A nanobody against a Clostridiaceae Stage 0 sporulation protein A homolog

The starting design was a nanobody lying across helices and a strand edge of its target, a Stage 0 sporulation protein A homolog from Clostridiaceae. Every structure and binding outcome here came from computation rather than experiment.

Target sequence: MARILIVDDSTVMRKNLYSIFSKNGHEVVGEALDGKQAILLYSNLKPDLVTMDITMPKMSGVDAVSEIIKKDSNAKIIIISALNQKQMVFEALKNGAKHYIIKPIEPNTLIGVVNEVLRNDTETVEENNEEIIETEPGFKIDNKEGKFVVGFNEHLGIKDLPNLDTAIKGLLFIKPLNIVFDFGILLEVPEEVIQSIIKLGKNIQRSEGNVEYKLKSERLNNIIHQEA

Starting nanobody, numbered sequentially rather than by an antibody scheme: QVQLVESGGGLVQAGGSLRLSCAASGRTSSIDAAGWFRQAPGKEREFVAVVDWSDGNTDYAHSVKGRFTISRDNAKNTVYLQMNSLKPEDTAVYYCAVLLPIYPYSLTLYWGQGTQVTVSS

Backbone model:
């Protein structure tokens, strides 16, 4: 159990992170909307870990990371950002953040990173890879210059729906949001899974996002276009 | 985890050239990007160049653009820095760095130990 400070100017993102941490036995002790609040709350709350968005208004998250590390060289900071330009990733990590998580947030990735950062502080590292990686994920999200390609593979099943829902929910604050659901070479997908993906697509469109479906199967294509 | 070994540093006269190499070993199958940084005496470590491992796209610090070229060899897990038209202000310890995904959609940074480049006038 860790005491976590969440720093993000998006209410949707803060609620998403709050839910993930609470469900995994962590306590969110504060929420900051910008880098100045983050520095103040860090000093007052003395959290075990900070999650930091680096694209906040007024003061960049990178500057806030530097200021927190200057005041506490043992600070544990995880950056979470939609930005994926490699120079920016290198610069952010050079300033002392432990990890850079590229949005969308996959809950297992976030919790795995958090646990690793907390374990490396003062404890002997235990190898838990076989238990953490219990199943192959049925989807992967690639951020291609702000276009989010959700690639589905042969492992896609009902087990993937909670994580997919959480990942898409974490993207809804991005304006403009462009998502591609890419079924690749898949010919068969369970009906419950297909219907859930269609529902996510409708939710994206209601949030003024753009959704494309890429597939090779005529059967799947007919199902998707008849979903209305 | 991953080990980074730089080589190719040394003493060179102004206007000369050097080629730095950085070999990555260990858990290297998924390098996301590689780059070079440098640190002159009394200064902070600064960005020099980066290459995206998947598509080969590069970017450079303004001070080295046109003179330095970063490249990679995916088969050898090696990144290179060709440094031409060297100036005394290029004198620094040069550090190789890589981004590795430890978890899906998560990147962390690994550093080499550095190699000295000295440019005499």
């Amino acid at each position: 159990m860790a005491r976590i400070l969440i720093v993000d100017d998006s209410t949707v993102m803060r609620k998403n992170l709050y839910s993930i941490f609470s469900k995994n036995g962590h306590e969110v002790v504060g929420e900051a909307l910008d880098g100045k609040q983050a520095i103040l709350l860090y000093s007052n709350l003395k959290p075990d870990l900070v999650t930091m968005d680096i694209t906040m208004p007024k003061m960049s998250g990178v500057d806030a990371v530097s200021e927190i590390i200057k005041k506490d060289s043992n600070a544990k900071i995880i950056i979470i950002s939609a930005l994926n330009q490699k120079q920016m990733v290198f610069e952010a990590l050079k300033n002392g953040a432990k990890h850079y998580i590229i949005k969308p947030i996959e809950p297992n990735t976030l919790i795995g990173v958090v646990n690793e950062v907390l374990r490396n502080d003062t404890e002997t590292v235990e190898e838990n890879n076989e238990e953490i990686i219990e199943t192959e994920p049925g989807f992967k999200i690639d951020n291609k210059e702000g276009k989010f390609v959700v690639g589905f593979n042969e492992h896609l099943g009902i087990k993937d729906l909670p994580n997919l829902d959480t990942a898409i929910k974490g993207l809804l604050f991005i304006k403009p949001l462009n998502i591609v659901f890419d079924f690749g070479i898949l010919l068969e997908v369970p009906e419950e899974v297909i219907q859930s993906i269609i529902k996510l697509g409708k939710n994206i469109q209601r949030s003024e996002g753009n959704v494309e479906y890429k597939l090779k199967s005529e059967r799947l294509n007919n199902i998707i276009h008849q979903e209305a | 985890q991953v080990q980074l070994v730089e080589s190719g540093g040394g003493l060179v006269q102004a206007g000369g050239s050097l080629r730095l190499s950085c070999a990555a070993s260990g858990r290297t199958s998924s390098i996301d990007a590689a780059g070079w940084f440098r640190q002159a005496p009394g200064k902070e470590r600064e960005f020099v160049a980066v290459v995206d491992w998947s598509d080969g796209n590069t970017d450079y610090a303004h001070s080295v653009k046109g003179r330095f070229t970063i490249s990679r060899d995916n088969a050898k897990n090696t990144v290179y820095l060709q440094m031409n038209s060297l100036k005394p202000e290029d004198t620094a310890v040069y550090y190789c760095a890589v981004l590795l995904p430890i978890y899906p959609y998560s990147l962390t940074l690994y550093w080499g130990q550095g190699t000295q480049v000295t440019v005499s006038s």

The nanobody's framework and CDR loops covered the target helix running from K86 to K94. CDR3 also paired with the target strand at Y100 and I102 and reached a second helix around T109. Each step made one swap in the parent sequence, the best design up to that point.

The first step, D52T, replaced a CDR2 aspartate resting against the target's K86. Under this variant, interaction with the target was predicted to be strongly disfavoured. No reliable binding geometry emerged, perhaps because threonine removed a negative charge beside the lysine.

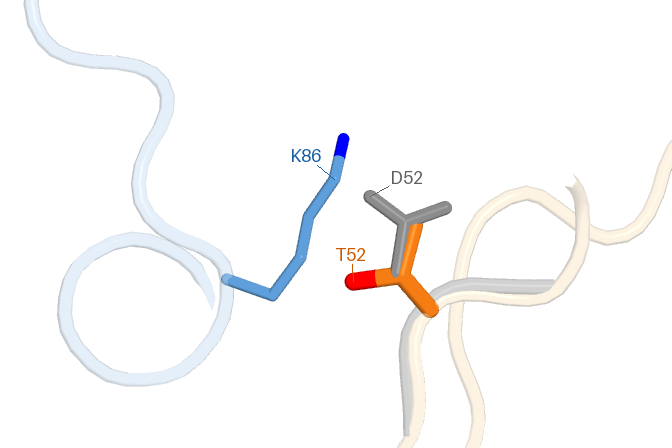
D52T beside the target's K86, with the old side chain gray, the new one orange and target residues blue. Dashes in these pictures mark polar contacts in a single prediction; only those that persist from model to model count as bonds in the text.

I102D changed a CDR3 isoleucine that only grazed the target's H99 and E116. The short version: likely worse binding. The complex could not be modelled with confidence. The new carboxylate may have been repelled by the target's E116.

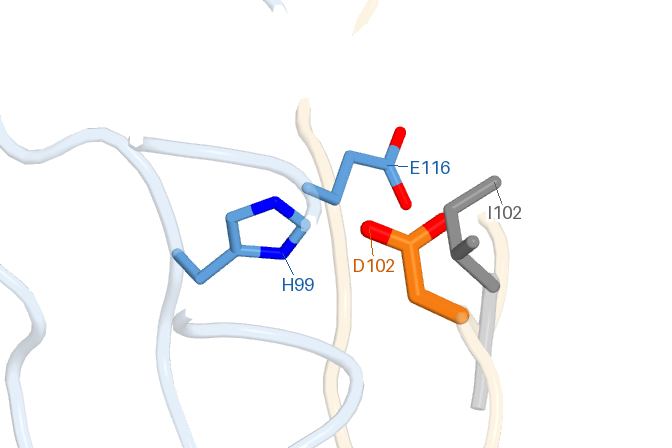
I102D with the target's H99 and E116.

In CDR1, D32Y replaced the aspartate that formed a salt bridge with the target's K86. The variant was dropped, with much weaker binding predicted. Its placement was uncertain, and a neutral aromatic ring presumably could not stand in for the ion pair.

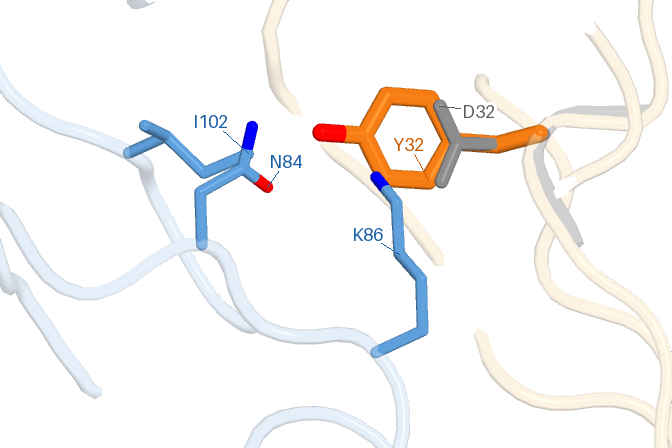
D32Y with the target's N84, K86 and I102.

Y105F altered a CDR3 tyrosine that paired backbones with the target's I102, lay against its I141 and hydrogen-bonded to that residue's backbone. The substitution sharply reduced predicted affinity and left no dependable pose. Keeping the bulky ring without a polar tip may have suited this site poorly.

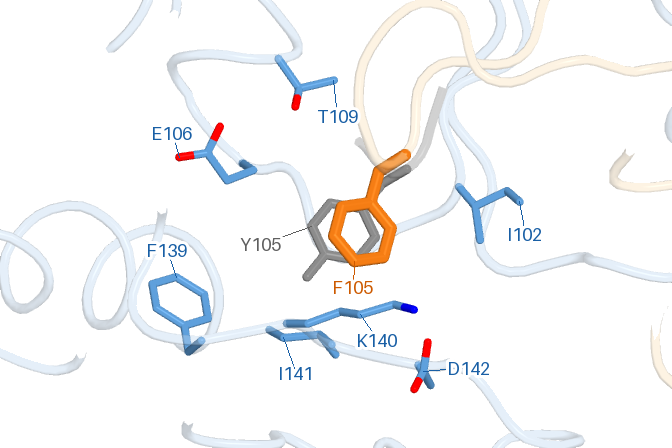
Y105F with target residues including I102, T109 and I141.

L99F enlarged a CDR3 leucine nestled against the target's V89 and F90. All told, the variant was predicted to bind far more weakly. It found no convincing fit. Phenylalanine is also hydrophobic, but its rigid ring may have crowded the space.

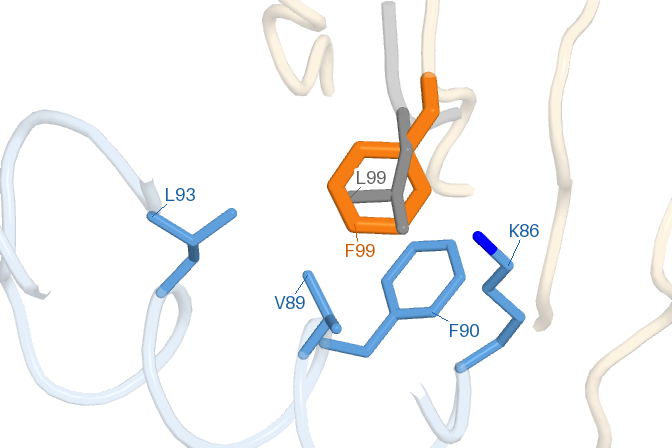
L99F with the target's K86, V89, F90 and L93.

Y103I replaced the CDR3 tyrosine lying over the target's T109, G112 and V113. Modelled interaction with the target was strongly disfavoured, and the binding mode became unclear. Glycine leaves a flat patch on a helix, which a ring probably covered better than a short, branched side chain could.

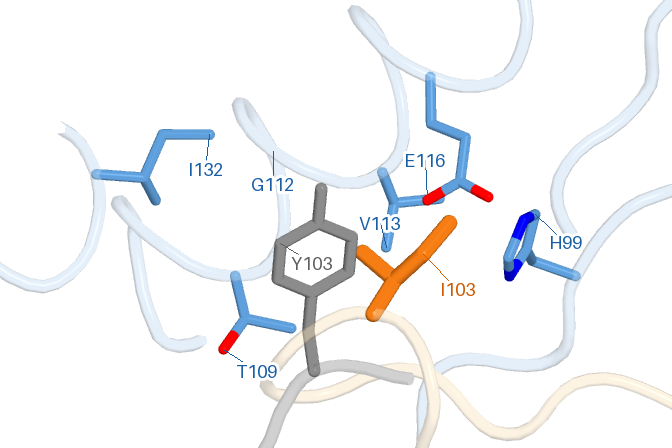
Y103I with target residues including T109, G112 and V113.

L99E put an acid in place of the leucine touching the target's V89 and F90. In short, much worse binding was likely. No trustworthy complex resulted, consistent with the cost of burying a charge against nonpolar side chains.

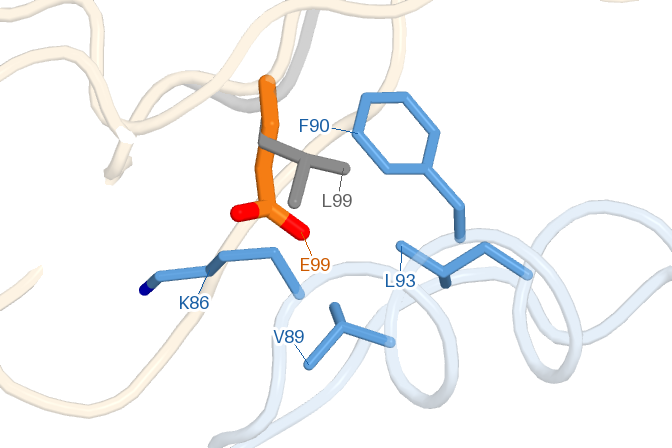
L99E with the target's K86, V89, F90 and L93.

Y105D exchanged the tyrosine beside the target's I102 and I141 for aspartate. This variant was discarded, its predicted binding far poorer. With the pose unresolved the cause was uncertain, but a negative charge may have been unwelcome near the target's E106 and backbone carbonyls.

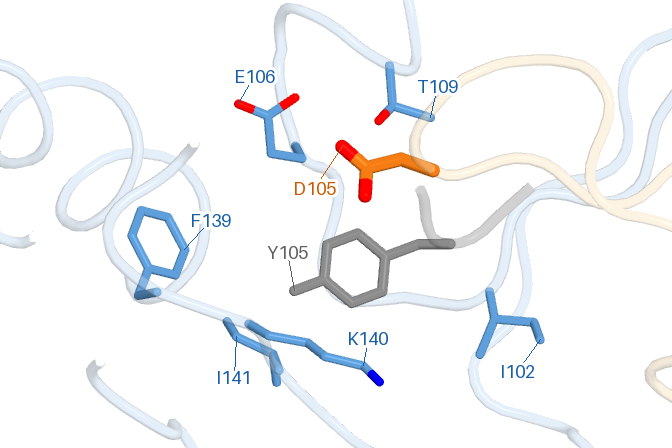
Y105D with target residues including I102, E106 and I141.

D32N turned the salt-bridge partner of the target's K86 into an amide. The substitution greatly reduced computed affinity, and the nanobody could not be placed reliably. Asparagine nearly matches aspartate in shape, which pointed to charge as the important property.

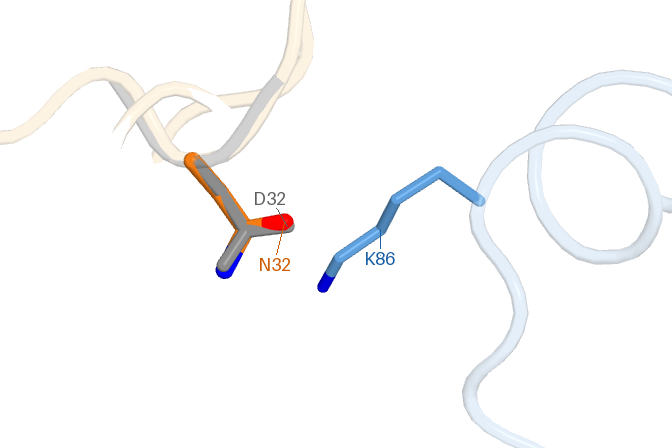
D32N with the target's K86.

S106K lengthened a CDR3 serine that hydrogen-bonded to the target's H99. On balance, the variant was expected to bind more weakly. Its orientation was left in doubt. A long, charged lysine may have been unable to occupy the serine's place beside the histidine.

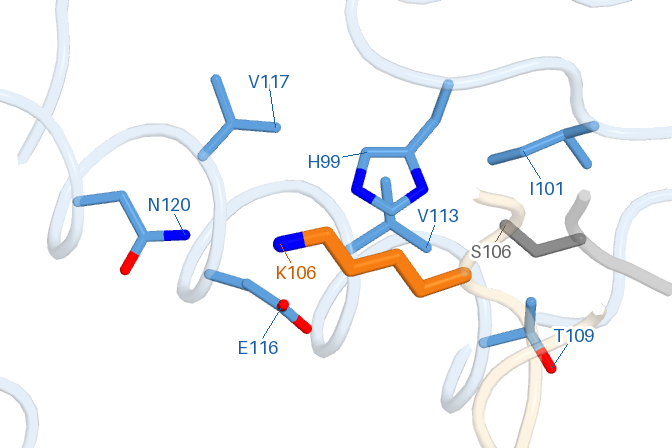
S106K with target residues including H99, I101 and E116.

D32S offered the target's K86 a small hydroxyl in place of its salt-bridge partner. Interaction was predicted to be heavily disfavoured, with no well-defined complex. Aromatic, amide and hydroxyl side chains had now all fared badly here, suggesting that hydrogen bonding could not replace the charge.

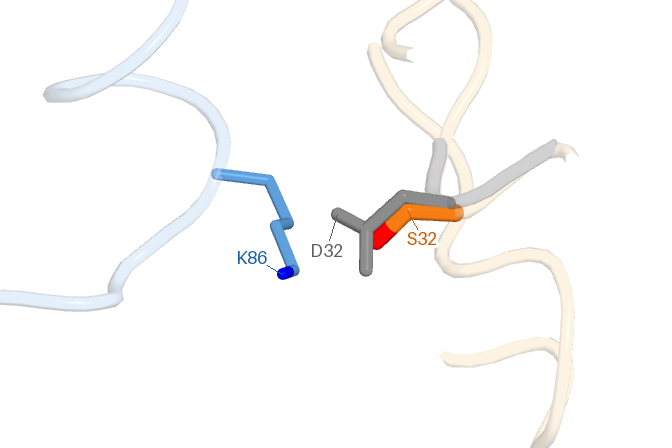
D32S with the target's K86.

Y105N put a small amide in place of the tyrosine that contacted the target's I102 and I141. The short version: likely better binding, and the variant became the parent sequence. N105 kept the backbone pairing with the target's I102 but gave up the I141 contacts, while the nanobody's Y103 gained a hydrogen bond to the backbone of the target's G112. Contact with I141 was evidently dispensable. Being polar, unlike phenylalanine, and uncharged, unlike aspartate, asparagine may have let the loop settle better.

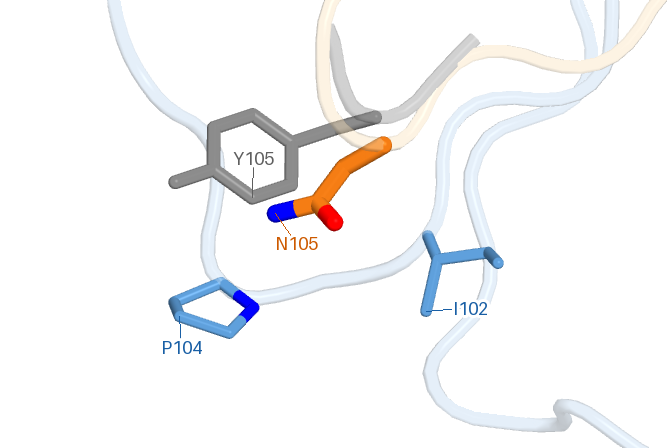
Y105N with the target's I102 and P104.

P104Y, made on the Y105N parent, replaced a CDR3 proline whose backbone hydrogen-bonded to the target's T109. The variant was set aside, with far weaker binding predicted. Y104 kept that bond and leaned on the target's E106, but the nanobody shifted. Its Y103 lost the bond to the target's G112, and its L107 left the target's V89. Proline's rigidity had probably helped shape the loop.

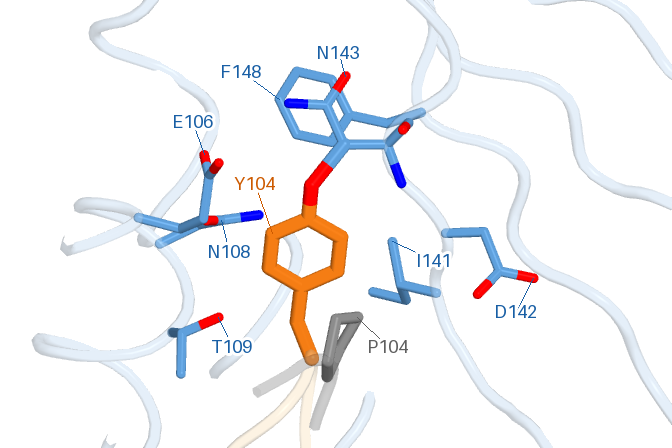
P104Y with target residues including E106, T109 and I141.

Y103K replaced the ring that covered the target's T109, G112 and V113 and now also bonded to the G112 backbone. The substitution markedly reduced predicted affinity and gave no credible arrangement. Like isoleucine, lysine lacks the broad aromatic face that this patch seemed to prefer.

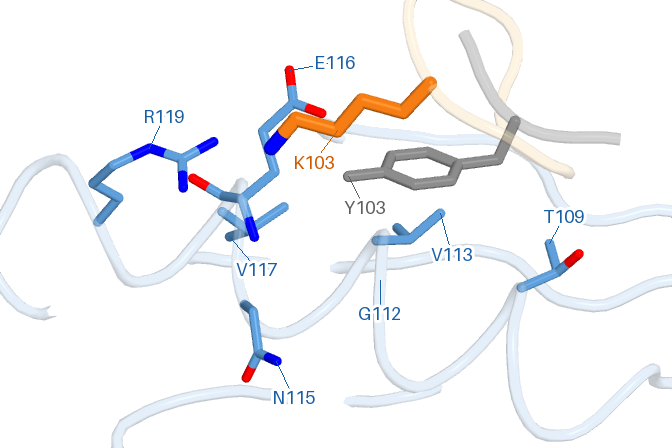
Y103K with target residues including T109, G112, V113 and E116.

L100R changed a CDR3 leucine that had no persistent contact with the target. All told, the variant was predicted to bind more strongly, and it became the parent sequence, with Y105N retained. R100 made no lasting contact either, but the pose moved and the nanobody's L109 gained a backbone pairing with the target's K98. Its Y103 lost the bond to the target's G112, and its L107 lost touch with the target's V89. Those same losses had accompanied P104Y, so they did not decide the outcome alone. The benefit was presumably indirect, and the contacts did not fully explain it.

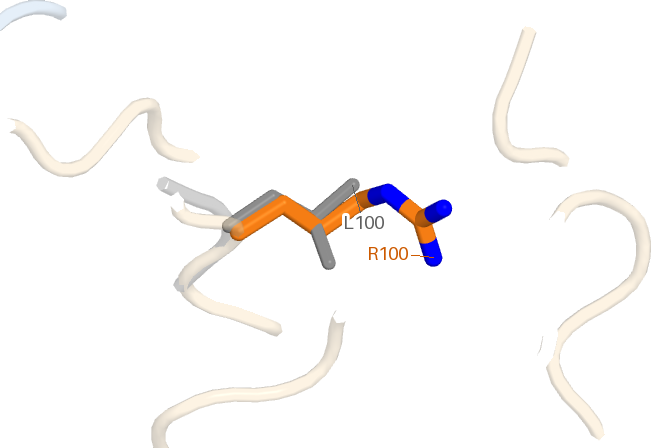
L100R, with no target residue close enough to be drawn.

L99E was then tried on the Y105N/L100R parent, again replacing the leucine against the target's V89 and F90. Predicted interaction was strongly disfavoured, and no firm pose appeared. The neighbouring arginine apparently did not make this hydrophobic site tolerant of an acid.

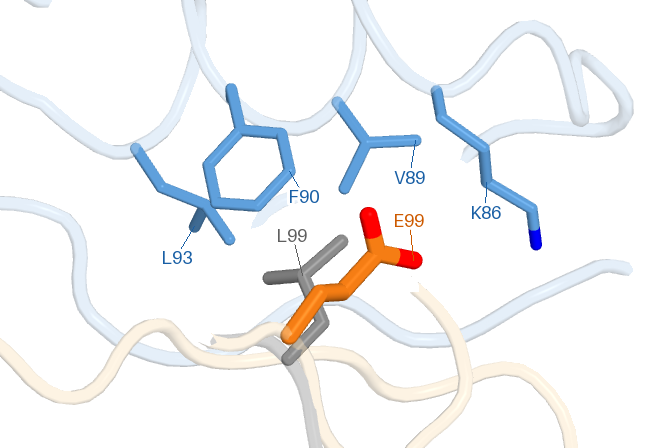
L99E in the Y105N/L100R parent, with the target's K86, V89, F90 and L93.

L107D changed a CDR3 leucine that paired backbones with the target's Y100 and rested on the target's I102. In brief, much worse binding was likely. D107 preserved the backbone pairing, but the side-chain packing disappeared and the nanobody shifted. The strand pairing seemed to need hydrophobic support.

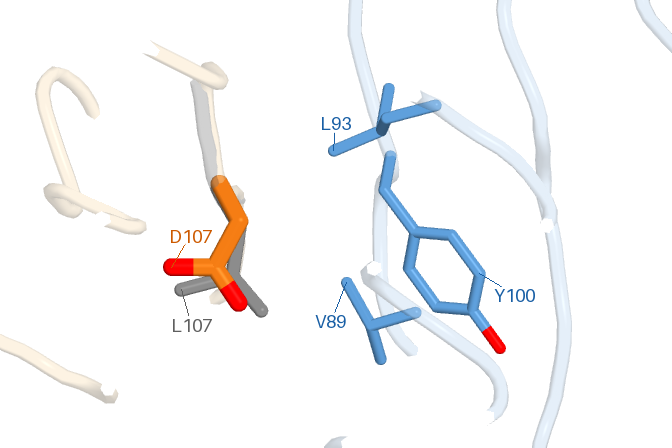
L107D with the target's V89, L93 and Y100.

The best design overall was L100R/Y105N, with a confidently modelled interface and far better predicted binding than the starting nanobody.

Final sequence: QVQLVESGGGLVQAGGSLRLSCAASGRTSSIDAAGWFRQAPGKEREFVAVVDWSDGNTDYAHSVKGRFTISRDNAKNTVYLQMNSLKPEDTAVYYCAVLRPIYPNSLTLYWGQGTQVTVSS

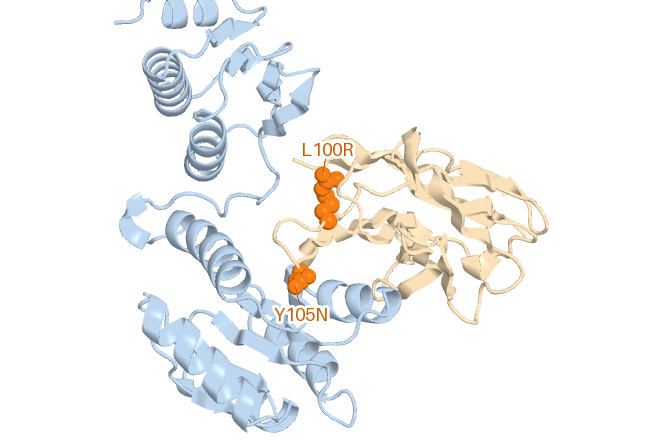
The final complex, with the target pale blue, the nanobody pale orange and the changed side chains as orange spheres.

The predictions favoured a binder that met the target's K86 with aspartates at positions 32 and 52 and covered its V89, F90 and L93 with hydrophobic side chains. Leucine suited binder position 99 better than a ring or an acid, and was supported by F37, V50, A97 and L109, which were never varied. Along the target strand, the preferred design paired the backbones of its N105, L107 and L109 with the target's I102, Y100 and K98, respectively, and kept a nonpolar side chain at 107.

Elsewhere in CDR3, the predictions favoured tyrosine at 103 over the target's T109, G112 and V113, proline at 104, a small neutral amide at 105, and arginine over leucine at 100, away from direct contact. They weighed against removing the acids beside the target's K86, placing acids at binder positions 99, 102, 105 or 107, and introducing lysine at 103 or 106.